Mutating a minibinder against phosphoribosylglycinamide formyltransferase

The target is bacterial phosphoribosylglycinamide formyltransferase.

Target sequence: MVRKIAVMGSGNGSNFEAIVKHFEGKDVDITCLSDNMNAYILERAEKLGVKYQYLPFEENAGYFGARNFDLIVLAGYMRILPDDVLELGRFINIHPSLLPAFKGKDAISRAFLAGVKVSGVTVHWVTDELDGGKIIAQYPVLIPNLMHFDEFEAEIHKVEHALYPKVIECILDDEVFDFSDLFSSGCNGGCGGCGGCH

Starting binder: GDDEPIELTLIYEIPEDDYAAMHEIALRIFQQYQYFPDAIVTVEVEPDPERGIDRIIAVVEMTAGDAREFLERLRQ

The two are predicted to dock like this:
Amino acid sequence: MVRKIAVMGSGNGSNFEAIVKHFEGKDVDITCLSDNMNAYILERAEKLGVKYQYLPFEENAGYFGARNFDLIVLAGYMRILPDDVLELGRFINIHPSLLPAFKGKDAISRAFLAGVKVSGVTVHWVTDELDGGKIIAQYPVLIPNLMHFDEFEAEIHKVEHALYPKVIECILDDEVFDFSDLFSSGCNGGCGGCGGCH
Amino acid sequence: GDDEPIELTLIYEIPEDDYAAMHEIALRIFQQYQYFPDAIVTVEVEPDPERGIDRIIAVVEMTAGDAREFLERLRQ
């Protein structure tokens, strides 16, 4: 049974690309949506051979009301969705902090400048409140003394690119995931060499 | 009773800047989160340089019944 997901973004689409690559060869049909016709995420979708569409913010209700996605994934989507859209499906988001800490924009830089030793990444259900839904998964990212900001930012994105596809897969499969295996060795076409294959 | 909301505070002391221990402890706490989706978990690190340690402080808001189960899972 092919599962259908939508990935919505307003910008670069690096998480979208990680999701597409994770699901290559799997029975998951991905549609890329952007509220910005000039967003690079649409160019990434074209290059990756993934269905894509410019979808103005005002058209979300009509679009999702006519379709059945198993999951709608926000990945750099910059608009706050209203309740009439949110009731039309299951929406998740990823945020580069350990929510409830550092809600809102620039969370990576704000955590770094605050001088905390640990920050992270959160995947959560979406409500009409900014970064306010129930938390699905969190994963820590350390900020050692003398770490450069660019290194911290890269570690955040590395975790996002690993965590988000796996959480999506677990939601679609209705399974619990052992996050200690997030960065385990890859399987050689199967689960033979890694302890992290379920 | 078991439905009463509580705030559980966990404190782990580790050697100063032991980032491997810091990561392992934080990961164990967040790994249990998937079993308690209504819980709110915060994890912070408070340095104590005079003692040469870092304190990992996890504050968990959950029901009393969930807290007992959460603590049991952490012991395993």

Nothing here is measured in a lab: every structure and every outcome is a computed prediction.

1. Binder V45, on the second strand, touches target K117 and V118. Does V45->A sacrifice predicted binding strength? No, strength is about preserved, and the starting design remains the incumbent. Alanine keeps K117 but no longer reaches V118, so that contact seems dispensable here.

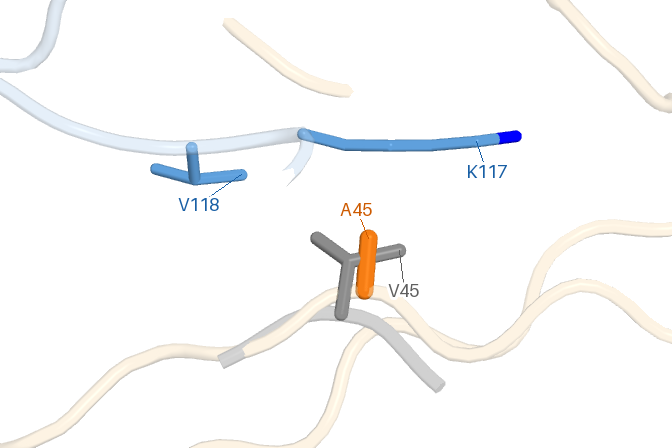
V45->A near target K117 and V118, with the old side chain gray, the new one orange and target residues blue. Throughout, dashed lines are the polar contacts of just the one model drawn; the text follows the consensus of the predictions, so the two can differ.

2. Binder D38, in a loop, forms a salt bridge with target K134. If only gains in predicted binding count, does D38->N qualify? It doesn't; modelled binding is flat, and the incumbent stays. Asparagine hydrogen-bonds to the same lysine, which suggests a neutral polar partner is enough.

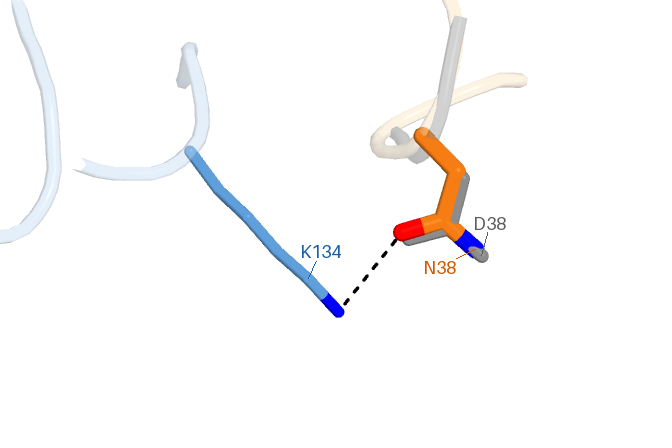
D38->N beside target K134.

3. Binder F30, on the first helix, rests against target L98 and Q138. Should the F30->Y variant bind worse than the incumbent? Yes, it is predicted to be far worse and is dropped. Tyrosine keeps both contacts and adds target P140, so the contacts don't explain the loss. Perhaps the site has no room or polar partner for the hydroxyl.

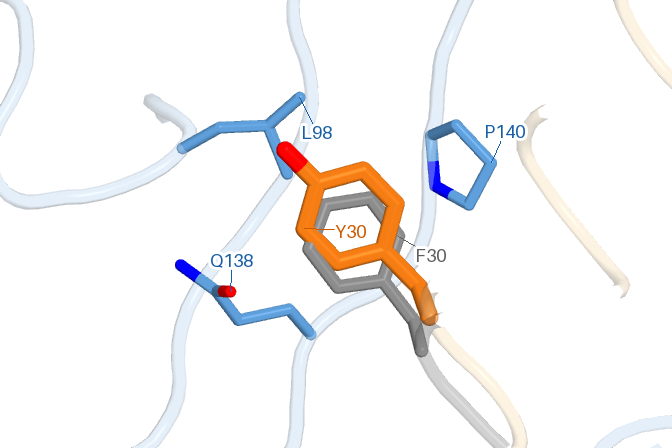
F30->Y with target L98, Q138 and P140.

4. Binder Q34, on the same helix, touches target V176 and hydrogen-bonds to the backbone of target F177. Is Q34->L bad news for predicted binding? Yes, very bad, and the incumbent stands. Leucine keeps only V176, apparently giving up the hydrogen bond without any new packing to compensate.

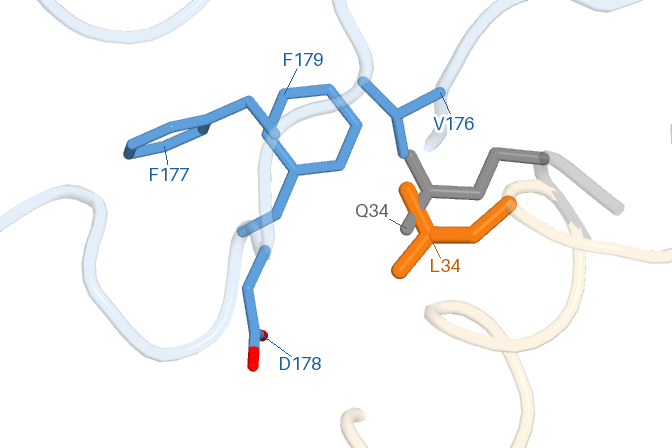
Q34->L with target V176, F177, D178 and F179.

5. Binder A26, also on the first helix, touches target P140. Is the A26->I variant predicted to be the better binder? Yes, and it becomes the incumbent. Isoleucine reaches target V118 as well as P140, while binder F30 gains target Y139 and P140. The larger side chain probably fills hydrophobic space that alanine leaves empty.

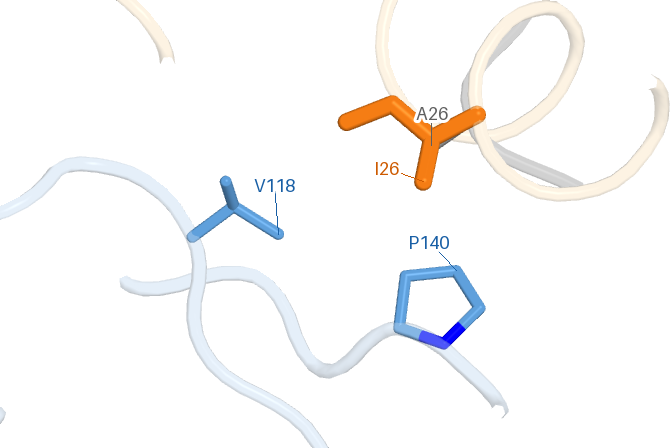
A26->I with target V118 and P140.

6. Binder Y33 lies against target I135. Does Y33->R make this a better binder in the model? Yes, it does, and the mutation carries forward. Arginine touches the same I135, so its own contacts don't explain the gain. Elsewhere, binder Q31 picks up target F179 and binder I40 picks up target P100, though other contacts disappear.

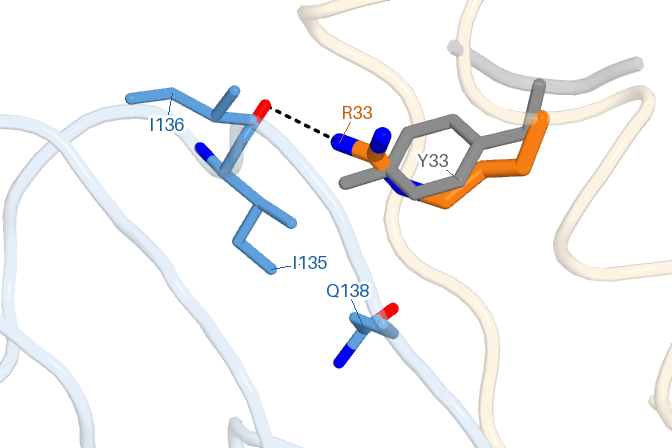
Y33->R with target I135, I136 and Q138.

7. Binder Q34 now touches target V176 and F177, still hydrogen-bonding to the F177 backbone. Does Q34->W cost predicted strength? No, strength is roughly unchanged, and the incumbent keeps glutamine. Tryptophan loses the hydrogen bond but spreads over target I136, C170, V176 and F179. That broader packing plausibly supplies the compensation leucine lacks.

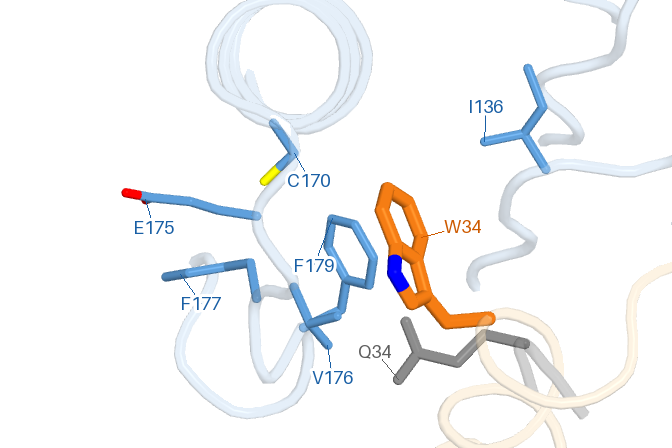
Q34->W with target I136, C170, V176, F177 and F179.

8. Binder A20 has no consistent target contact, I26 touches target V118 and P140, and R33 touches target I135. Does A20->E/I26->L/R33->Q qualify as an improvement? It qualifies; predicted binding goes up, and all three mutations enter the incumbent. On the binder, E20 still has no regular partner, L26 keeps isoleucine's contacts, and Q33 shifts to target Q138, touching it and forming a hydrogen bond. Binder H23 also gains a hydrogen bond to the backbone of target P140. These bonds may help, but no single mutation can be credited.

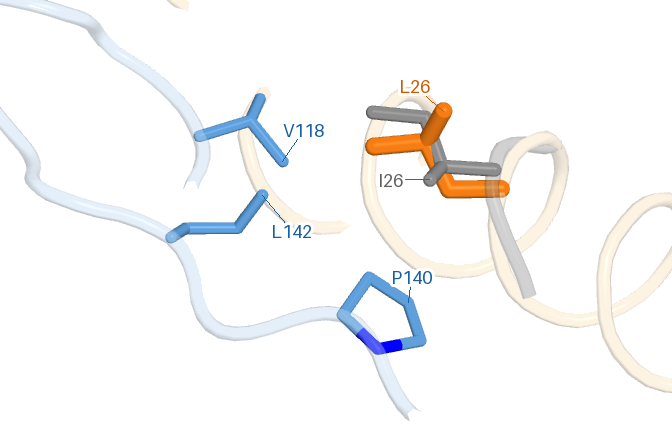
I26->L with target V118, P140 and L142.

9. Binder F30 now nestles among target L98, Q138, P140 and F179. Is F30->D expected to bind worse than the incumbent? Yes, far worse, and it is set aside. The model cannot place this variant on the target with confidence. Removing the ring and putting a charge among largely nonpolar neighbours is the likely cause.

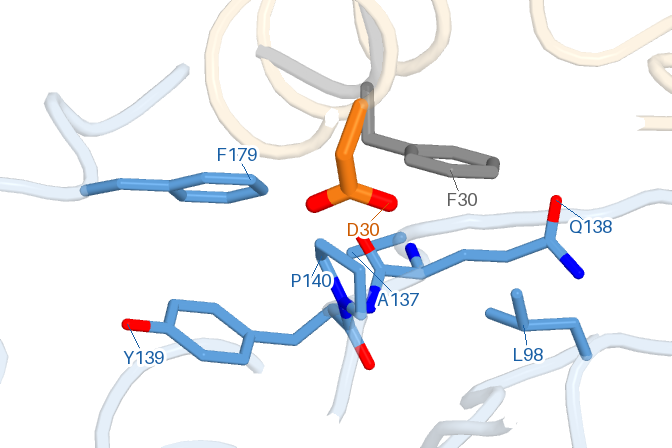
F30->D laid onto the incumbent's pose, with target L98, Q138, P140 and F179.

10. Binder H23, on the first helix, touches target Y139, P140 and L142 and hydrogen-bonds to the P140 backbone. Is H23->K bad news in the model? Yes, predicted binding weakens, so histidine stays. Lysine keeps only Y139, and binder L27, F30 and Q31 all lose target F179. A flexible, charged chain probably cannot reproduce the compact ring's fit.

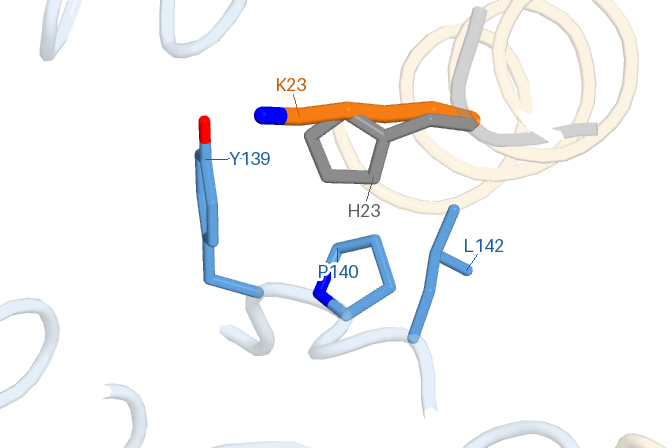
H23->K with target Y139, P140 and L142.

11. Binder M22 touches target L142, H23 holds the contacts just described, and V41 only grazes target L99, P100 and Q138. Is M22->L/H23->Y/V41->I predicted to be the better binder? No, it is predicted worse, and none of the three is kept. On the binder, L22 adds target V118, I41 remains marginal, and Y23 hydrogen-bonds to target Y139 but loses P140. Binder Q33 also loses target Q138. Losing P140 echoes the lysine variant, though the blame cannot be divided.

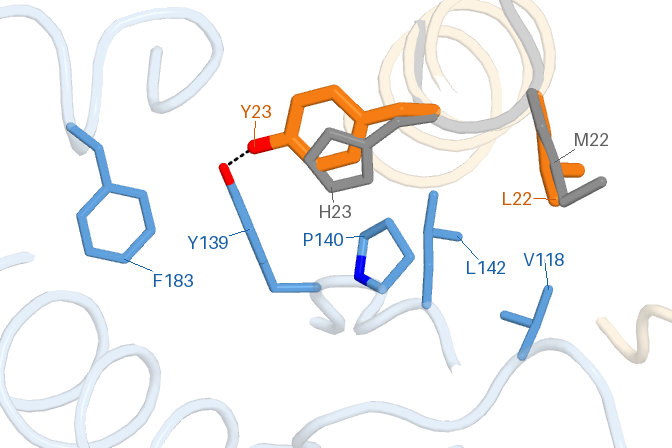
M22->L and H23->Y with target V118, Y139, P140 and L142.

12. Binder Y19, early in the first helix, lies against target L142 and P144 and hydrogen-bonds to the backbone of target N145. Does Y19->L improve modelled binding? No, it is about the same, and the incumbent holds. Leucine keeps L142 and P144 without the hydrogen bond, suggesting that nonpolar packing matters more here.

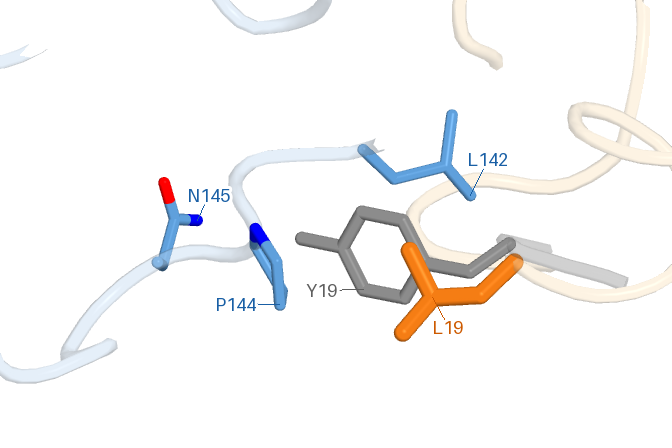
Y19->L with target L142, P144 and N145.

13. Binder Y19 has those same partners, L27 touches target Y139, P140 and F179, and V41 sits at the fringe. Does Y19->E/L27->M/V41->I sacrifice predicted strength? Yes, it does, and the trio is dropped. On the binder, E19 keeps target L142 and P144 but not the hydrogen bond, M27 adds target S180, and I41 stays peripheral. Binder H23 also loses target P140. A charge against nonpolar residues may hurt, but glutamate is not tested alone.

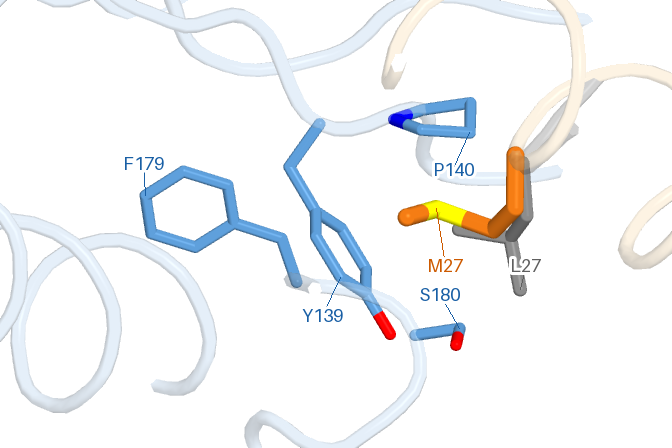
L27->M with target Y139, P140, F179 and S180.

14. Binder Y19 still covers target L142 and P144 and bonds to target N145. Does Y19->G count as a gain? It doesn't; predicted binding falls sharply, and tyrosine stays. No reliable bound arrangement emerges. Glycine removes the packing that leucine preserves and may also loosen the helix.

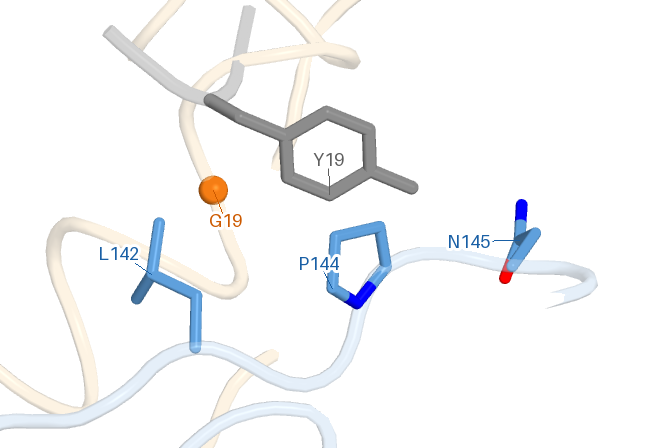
Y19->G laid onto the incumbent's pose, with target L142, P144 and N145.

15. Binder F30 touches target L98, Q138, P140 and F179. Should F30->V bind worse than the incumbent? Yes, far worse by prediction, so phenylalanine remains. Valine reaches only Q138. Together with the tyrosine and aspartate results, this suggests the site needs a side chain both large and fully nonpolar.

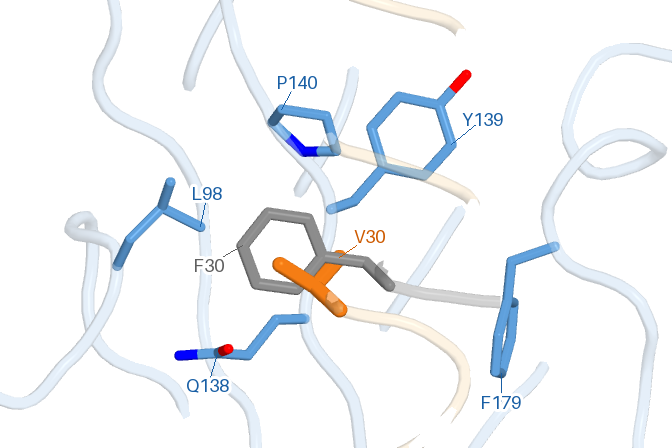
F30->V with target L98, Q138, Y139, P140 and F179.

The best design overall comes from step 8 and differs from the start by A20->E/A26->L/Y33->Q. It is predicted to bind far better than the start, with a confidently modelled interface.

Final binder: GDDEPIELTLIYEIPEDDYEAMHEILLRIFQQQQYFPDAIVTVEVEPDPERGIDRIIAVVEMTAGDAREFLERLRQ

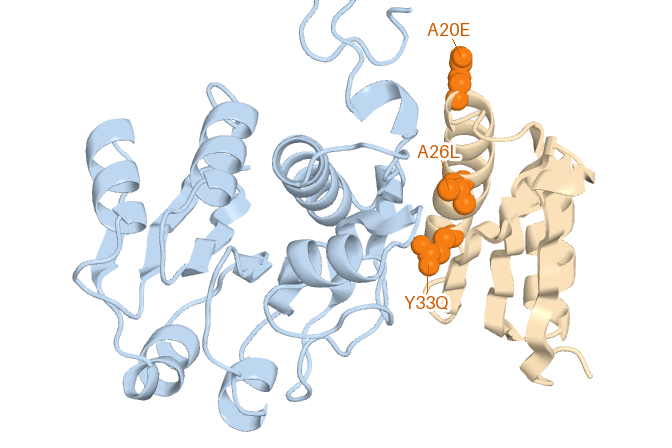
The final complex, with the target pale blue, the binder pale orange and side chains that differ from the start as orange spheres.

For this target, the predictions favor a binder helix laid along target residues 138 to 142 and reaching 176 to 179. They favor phenylalanine at binder position 30, isoleucine or leucine at 26 against target V118 and P140, and histidine at 23. Binder position 19 does best with a sizeable hydrophobic side chain, tyrosine or leucine, over target L142 and P144. Binder position 34 takes glutamine for its backbone hydrogen bond or tryptophan for broad packing. At 33, arginine outperforms tyrosine, and glutamine appears in the best combination. Binder positions 38 and 45 tolerate the modest changes tried. The predictions argue against tyrosine, aspartate or valine at binder position 30, glycine at 19, lysine at 23 and leucine at 34.